Target, serine/threonine-protein phosphatase 5 from a flowering plant: MGDSSNSNVQKAEELKLRANDAFKANKFSQAVELYDQAIDLNGSNAVYWANRAFAHTKLEEYGSAVQDATKAIEIDPKYSKGYYRRGAAYLAMGKFKEALKDFQQVSGL

Starting binder, a nanobody: QVQLVESGGGLVQVGGSLRLSCVVSGSISSDNLMGWYRQAPGKRREMVADIFGSGSAFYAGSVKGRFTISRDNAKKTSYLQMNNVKPEDTGVYYCRLYPRPSYWGQGTQVTVSS

Co-folded model of the target and the binder:
């Protein structure tokens, strides 16, 4: 067991795959819980945060989606999906100026 | 150690008003998103209202125009003013503090009677 951080990275990926399966089955609350566990093990992966933002959007939890997508962008400012997820959440909230700014970032990437 | 304590639930008549409060104890950032969720018997928990640290708020469509969320950052408190309540507003109301999911209150029952 000499390298627990590599094991945690691998386990986080397995949890993300299970979360994706729950998402595809429209079990969005379960998907969020599984993305949580992935983030606990590897909180520096922008994909996990962006995926959880999308699951929150499906639950109409747009504030949570904005918070998660913002974290994905902080981790990787060139990860276009982070901006897309935040823009989509802002748009659903009626925050059109904020959404436009994020969508413009997607096109510039 | 963050604890959330809801108060203000109870019985309210259709068309009436009720104010819920959630006090957060422990160390929190003023940037934390605070929110209220509810769960009726046999239904999924649903978001009711969120409020950013800036005071910007968002509401579920079913409560927009009737409920108002506010916060007092100095008191670490969020409020949900429920006006013109309907039978479908009956449920257990939970205070939430982002980041999730370890920061939920235990809930306060709101029962709307005709």
């Amino acid at each position: 067991m000499g390298d627990s951080s590599n094991s945690n990275v691998q386990k986080a990926e397995e949890l993300k795959l299970r979360a994706n399966d729950a998402f595809k089955a429209n079990k969005f609350s379960q998907a969020v819980e599984l993305y949580d566990q992935a983030i606990d093990l590897n909180g520096s992966n922008a994909v996990y945060w962006a995926n959880r933002a999308f699951a929150h959007t499906k639950l109409e939890e747009y504030g949570s989606a904005v918070q998660d997508a913002t974290k994905a962008i902080e981790i990787d400012p060139k990860y276009s999906k982070g901006y897309y997820r935040r823009g989509a959440a802002y748009l659903a909230m009626g925050k059109f100026k904020e959404a436009l700014k994020d969508f413009q970032q997607v096109s510039g990437l | 150690q963050v604890q959330l304590v809801e108060s203000g639930g109870g019985l309210v008549q259709v068309g009436g008003s009720l104010r819920l409060s959630c006090v957060v104890s422990g160390s929190i950032s003023s940037d934390n998103l605070m929110g209220w969720y509810r769960q009726a018997p046999g239904k999924r928990r649903e978001m009711v209202a969120d409020i950013f640290g800036s005071g910007s708020a968002f509401y579920a469509g079913s409560v927009k125009g009737r409920f108002t969320i506010s916060r007092d950052n100095a008191k670490k408190t969020s409020y949900l003013q429920m006006n013109n309540v309907k039978p479908e507003d009956t449920g257990v109301y939970y205070c939430r503090l982002y980041p999730r999911p370890s920061y939920w209150g235990q809930g306060t029952q709101v029962t709307v009677s005709s």

The site was mostly helical, with acidic target residues (Asp36, Glu61, Asp68), a small-residue patch (Gly63, Ser64) and a more hydrophobic area (Tyr62, Val66, Met93). Residues are numbered sequentially along each chain. All structures and binding effects described here were computed, not measured.

In the first step, the predicted affinity of the Leu33Arg+Pro101Phe variant came out far behind the starting design. The binder's Leu33, in CDR1, had rested against target Gly63 and Gln67, while Pro101 in CDR3 only grazed target Asp36. The variant could not be placed reliably. A long, charged arginine may have fitted poorly against Gly63, although the phenylalanine could also have been responsible.

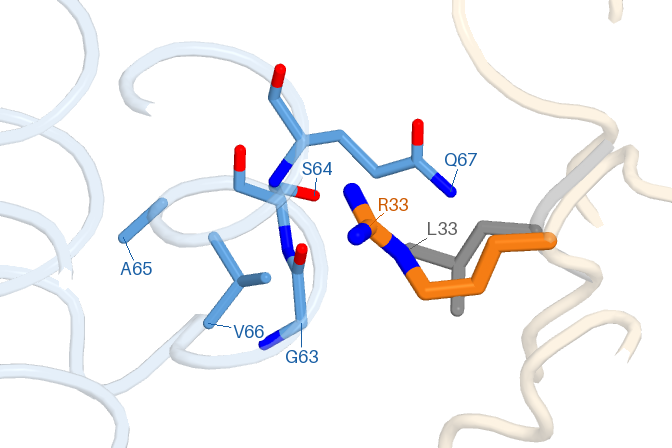
Leu33Arg overlaid on the earlier pose, with the old side chain gray, the new one orange, and target residues including Gly63 and Gln67 blue. Dashes in these pictures mark polar contacts in a single prediction; some don't hold up in repeat predictions, and the text doesn't count them.

Predicted binding after Tyr98Phe+Arg100Asn deteriorated sharply. In CDR3, Tyr98 had lain against target Gln67 and Asp68, hydrogen bonding to the latter, and Arg100 had formed a salt bridge with target Asp36. No dependable complex emerged, perhaps because the hydroxyl and the positive charge were removed together with nothing to compensate.

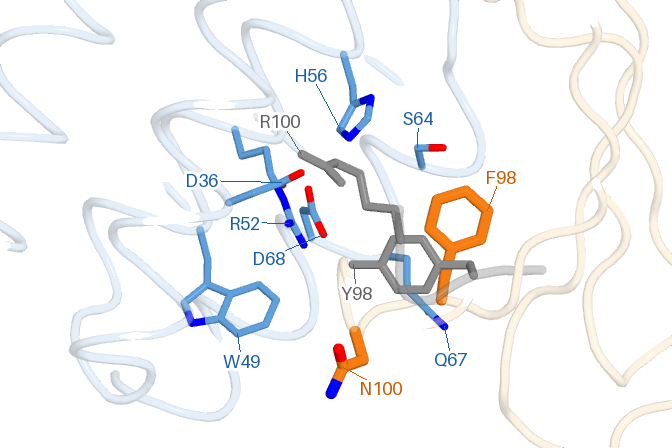
Tyr98Phe+Arg100Asn near target Asp36, Gln67 and Asp68.

The Phe52Ile+Phe58Met substitutions greatly reduced computed affinity. Both CDR2 rings had covered hydrophobic surface, Phe52 meeting target Val66, Gln67 and Met93, and Phe58 meeting target Tyr62 and Met93. The variant had no convincing pose, suggesting that two aliphatic side chains could not replace both rings at once.

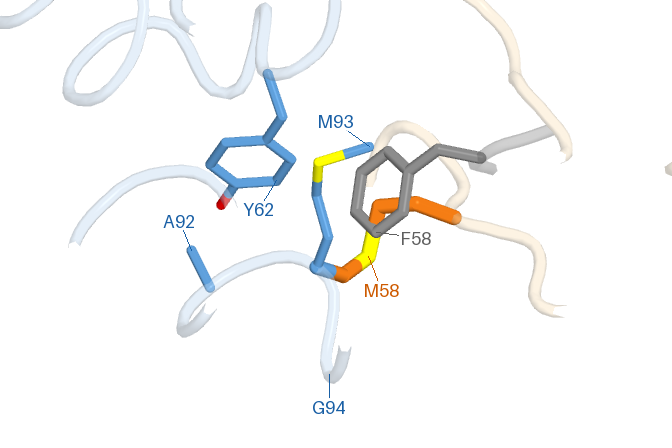
Phe58Met beside target Tyr62 and Met93.

Introduced into the running best, still the starting design, Asn32Phe+Tyr98His produced a gain in predicted binding. CDR1 residue 32 only brushed target Gln67 before and after. In CDR3, His98 settled against target His56 and Ser64 instead of Gln67 and Asp68. The binder's Arg96 traded its hydrogen bond with target Ser64 for a salt bridge with Glu61, and the backbone of binder Ser102 gained a hydrogen bond to target Asp36. The smaller ring may have let the loop reseat, though neither substitution was tested alone. Both were carried forward.

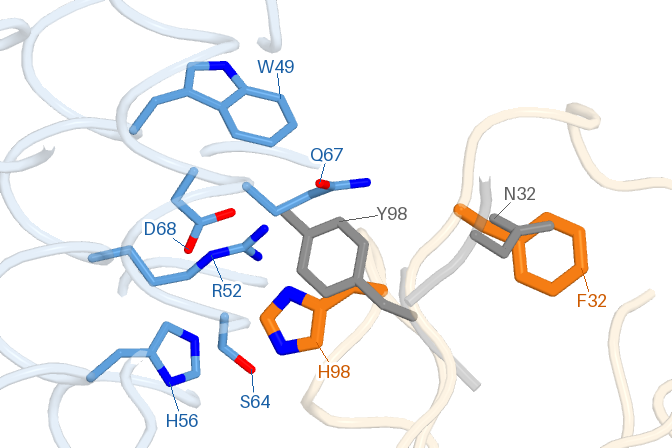
Asn32Phe+Tyr98His with target His56, Ser64, Gln67 and Asp68.

The Asp50Thr+Phe58Trp variant's modelled grip was far looser than before. In CDR2, Asp50 had made only glancing contact with target Gly63 and Ser64, while Phe58 lay on target Tyr62 and Met93. The bulkier indole or the branched threonine might have disturbed this fit, but there was no trustworthy pose to show how.

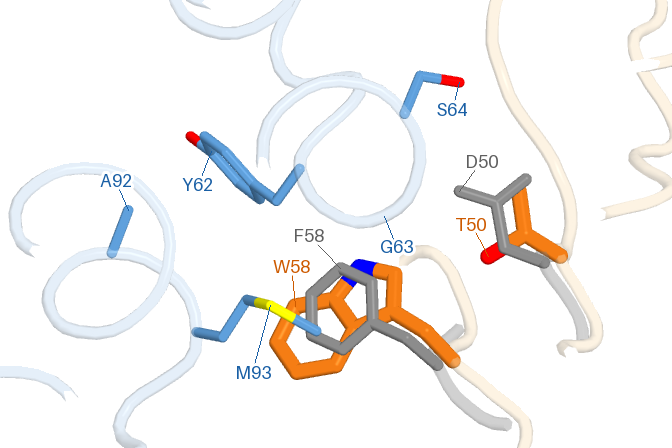
Asp50Thr+Phe58Trp near target Tyr62, Gly63 and Met93.

The prediction was that His98Tyr+Pro101Ala greatly weakened binding. In the running best, CDR3's His98 met target His56 and Ser64, and its Pro101 nestled against target Val32, Asp36, Arg52 and His56. Restoring the larger ring while removing proline's rigidity may have unsettled the loop, and the variant's placement was uncertain.

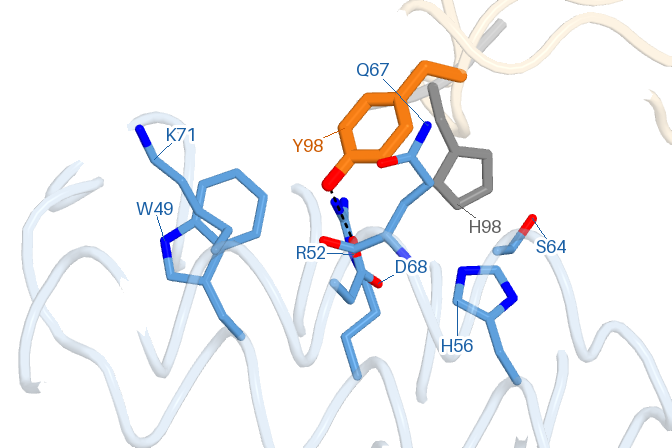
His98Tyr among target His56, Ser64 and Asp68.

Set against the running best, the computed affinity of Leu33Phe+Pro101Asn fell far behind. The binder's Leu33 had fitted over target Gly63, Ser64 and Gln67, where a phenyl ring may have been too bulky. Polar asparagine might also have sacrificed the proline's packing around target Val32 and His56. No reliable pose separated these possibilities.

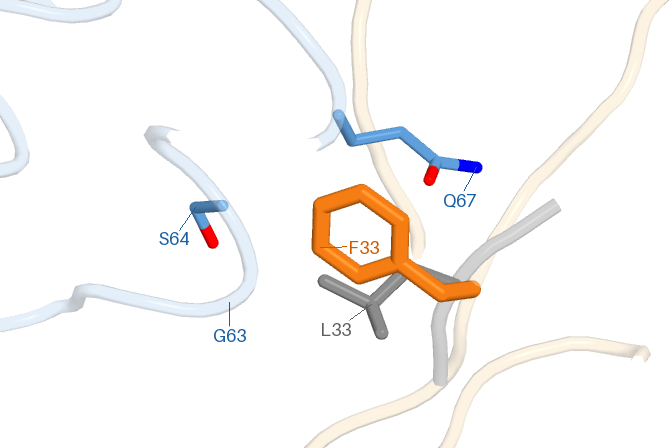
Leu33Phe overlaid on the earlier pose, beside target Gly63, Ser64 and Gln67.

Modelled binding after Asp50Glu+Pro99Leu deteriorated severely. Pro99 in CDR3 had leaned on target Trp49, its backbone hydrogen bonding to target Arg52. Leucine may have altered that backbone, or the longer acid at binder position 50 may have crowded target Gly63 and Ser64. The new contacts could not be assigned.

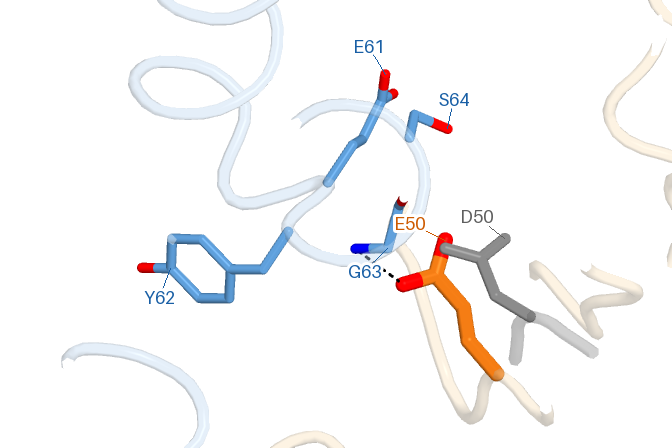
Asp50Glu near target Glu61, Gly63 and Ser64.

The Leu33Ala+Phe58Leu substitutions sharply reduced predicted affinity. Both shrank binder side chains that had supplied packing, the first over target Gly63, Ser64 and Gln67, the second over target Tyr62 and Met93. The variant found no clear binding position, plausibly because too much nonpolar contact was lost.

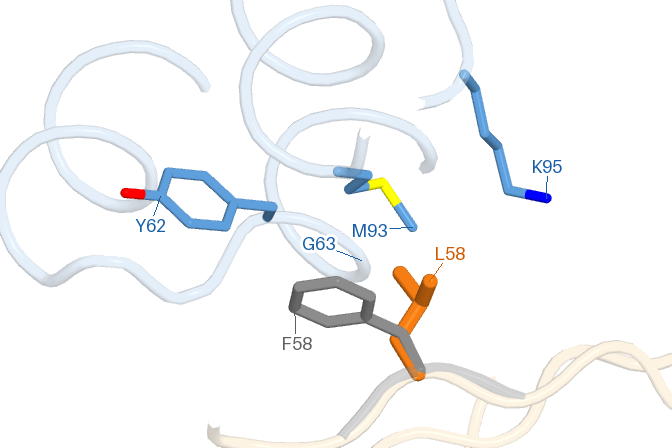
Phe58Leu overlaid on the earlier pose, near target Tyr62, Met93 and Lys95.

Introduced into the running best, Leu33Thr+Arg96Thr produced a large loss in computed binding. The binder's Arg96 had paired with target Glu61, a salt bridge that neutral threonine could not form. At binder position 33, threonine offered less reach toward target Gly63 and Gln67. Either loss could have explained the lack of a credible complex.

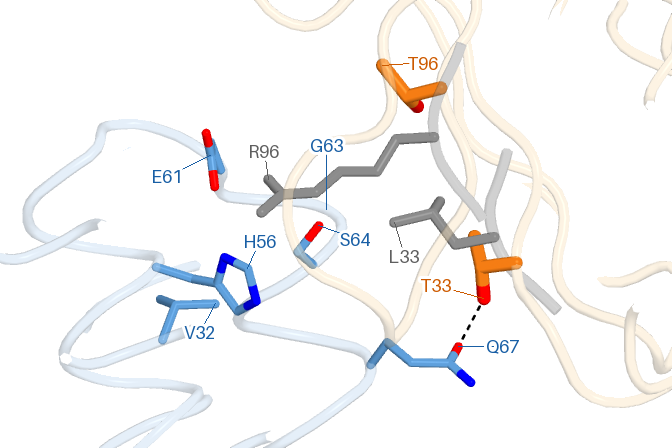
Leu33Thr+Arg96Thr with target Glu61, Gly63, Ser64 and Gln67.

The Asp50Asn+Ser56Lys variant's predicted grip was much looser than that of the running best. Both CDR2 residues had been marginal, Asp50 skimming target Gly63 and Ser64, and Ser56 skimming target Lys95. The variant's pose was unresolved. Repulsion between the two lysines was conceivable, but such light contacts did not explain so large a loss.

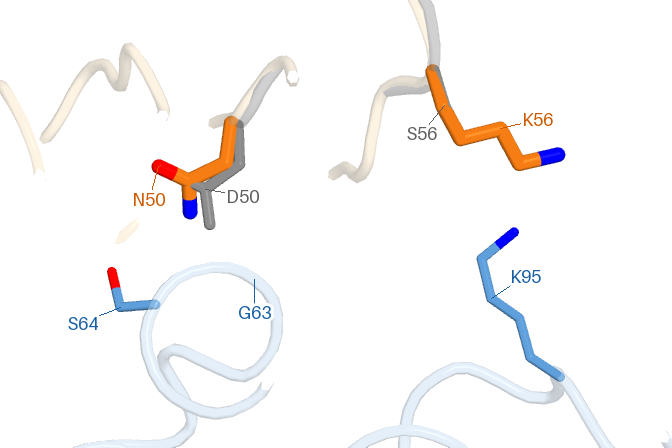
Asp50Asn+Ser56Lys overlaid on the earlier pose, near target Gly63, Ser64 and Lys95.

Pro99Ser+Arg100Ile was expected to weaken binding severely. In CDR3, Arg100 had formed salt bridges with target Asp36 and Asp40, and Pro99 had engaged target Trp49 and Arg52. The variant could not be positioned with confidence, possibly because the loop became more flexible while leaving those acids without a positive partner.

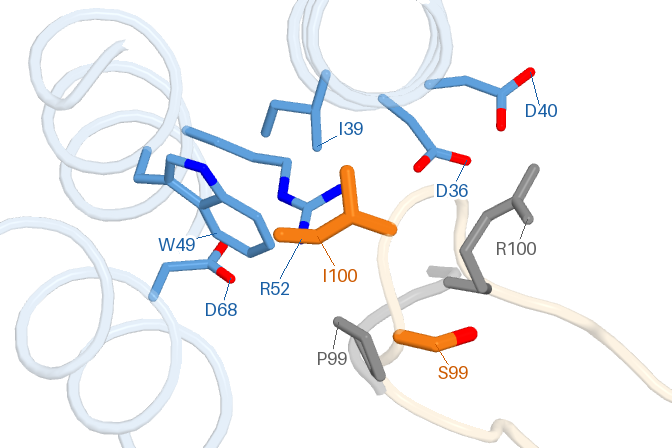
Pro99Ser+Arg100Ile overlaid on the earlier pose, near target Asp36, Asp40, Trp49 and Arg52.

The predicted affinity of the Pro99Gln+Pro101Arg variant came out ahead of the running best. The binder's Gln99 lost the packing on target Trp49 but kept the backbone hydrogen bond to Arg52. Its Arg101 gave up proline's broader packing, stayed against target Asp36, and formed salt bridges with Asp36 and Asp40, a charge match that may have contributed to the gain. Elsewhere, binder Arg44 paired with target Glu60, binder Arg96 regained its hydrogen bond to target Ser64, and binder Arg100 bonded to the backbone of target Ile39. The binder's Ser102 let go of target Asp36. Both substitutions were kept.

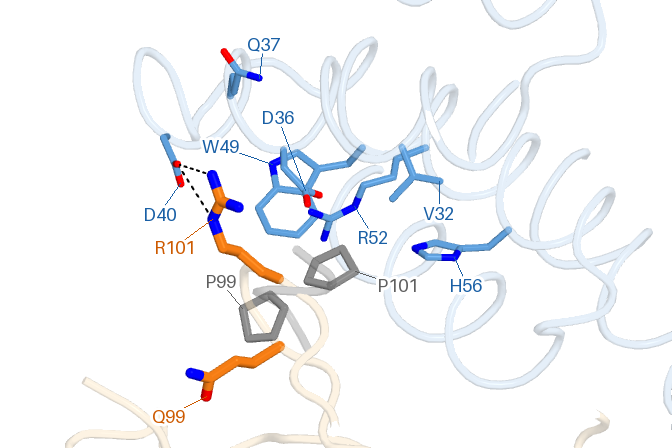
Pro99Gln+Pro101Arg with target Asp36, Asp40, Trp49 and Arg52.

Computed binding after Phe58Leu+Arg100Tyr improved. CDR2 residue 58 shifted from target Met93 to Lys95, and the binder's framework Met47 took up contact with Met93. In CDR3, Tyr100 lost arginine's bond to target Ile39 but lay against Trp49 and preserved the backbone hydrogen bond to Arg52. With binder Arg101 serving the acids, position 100 was probably free to supply aromatic packing. Phe58Leu had fared badly alongside Leu33Ala, so that loss likely reflected its partner or the earlier background. This variant became the running best.

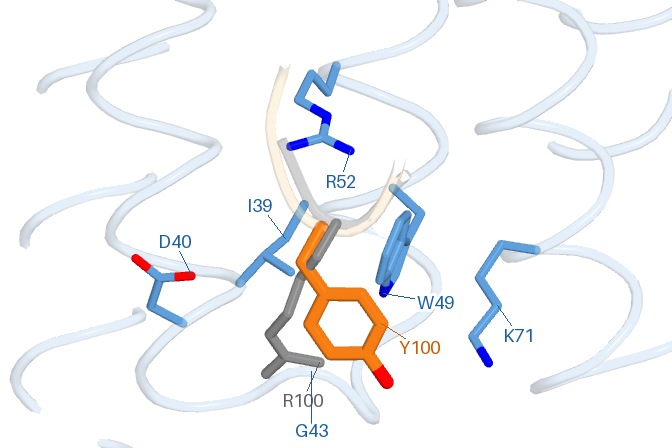
Arg100Tyr beside target Ile39, Trp49 and Arg52.

The Leu58Tyr+Arg101His substitutions reduced modelled affinity. The binder's Tyr58 met target Tyr62 and Met93 instead of Lys95, while binder Met47 and Asp50 lost their packing on target Met93 and Gly63, respectively. In CDR3, His101 touched target Asp36 and Asp40 but replaced the salt bridge to Asp40 with a hydrogen bond. Weaker charge pairing, displaced neighbors or both may have been the cost.

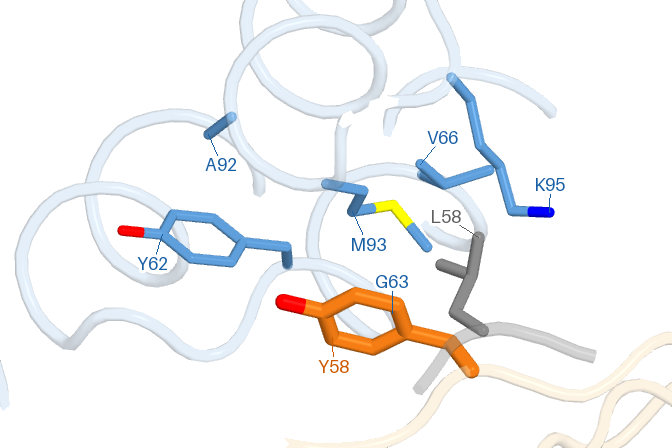
Leu58Tyr near target Tyr62, Met93 and Lys95.

Introduced into the running best, Phe32Asn+Asp50Tyr produced a large loss in predicted binding. The binder's Phe32 had scarcely reached target Gln67, but its Asp50 by now sat against target Gly63 and hydrogen bonded to that residue's backbone. Tyrosine was probably hard to accommodate there, although no dependable pose confirmed this.

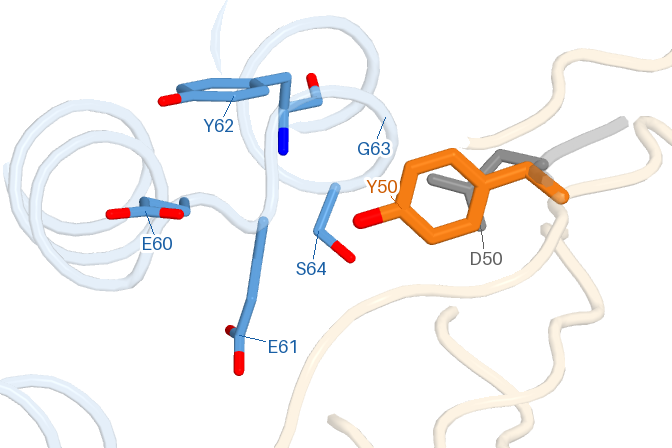
Asp50Tyr beside target Glu61, Gly63 and Ser64.

The best design overall carried Asn32Phe+Phe58Leu+Tyr98His+Pro99Gln+Arg100Tyr+Pro101Arg. It had a confidently modelled interface and was predicted to bind far better than the start.

Its sequence: QVQLVESGGGLVQVGGSLRLSCVVSGSISSDFLMGWYRQAPGKRREMVADIFGSGSALYAGSVKGRFTISRDNAKKTSYLQMNNVKPEDTGVYYCRLHQYRSYWGQGTQVTVSS

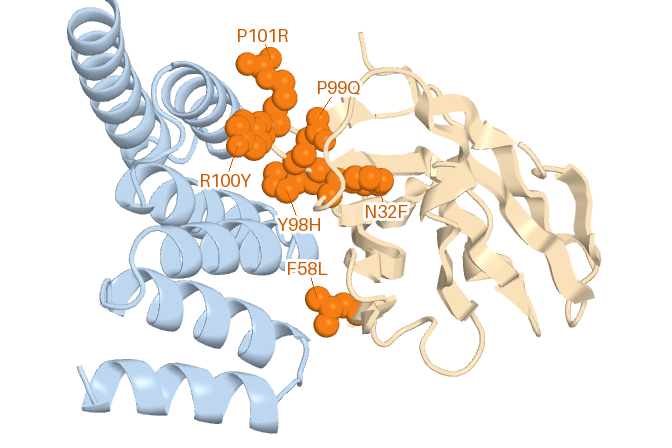
The final complex, with the target pale blue, the binder pale orange and side chains that differ from the start as orange spheres.

The predictions favored a binder that met the target's acids with arginines: Arg101 at target Asp36 and Asp40, Arg96 at target Glu61, and framework Arg44 at target Glu60. Within CDR3, they favored a compact polar ring at 98, where histidine ultimately hydrogen bonded to target Arg52 and Asp68. The backbone at binder positions 99 and 100 also held target Arg52, and an aromatic residue at 100 suited target Trp49 once position 101 supplied the charge.

Around target Gly63, the preferred binder residues remained a medium-sized hydrophobic Leu33, a short acidic Asp50 and an aromatic Phe52, with Met47 and Leu58 covering target Met93 and Lys95. Every variant that altered binder position 33 or 50 was predicted to bind far worse, as were those that removed a CDR3 arginine with no replacement nearby. Because substitutions always came in pairs, these were grounds for avoiding such changes rather than verdicts on any single residue.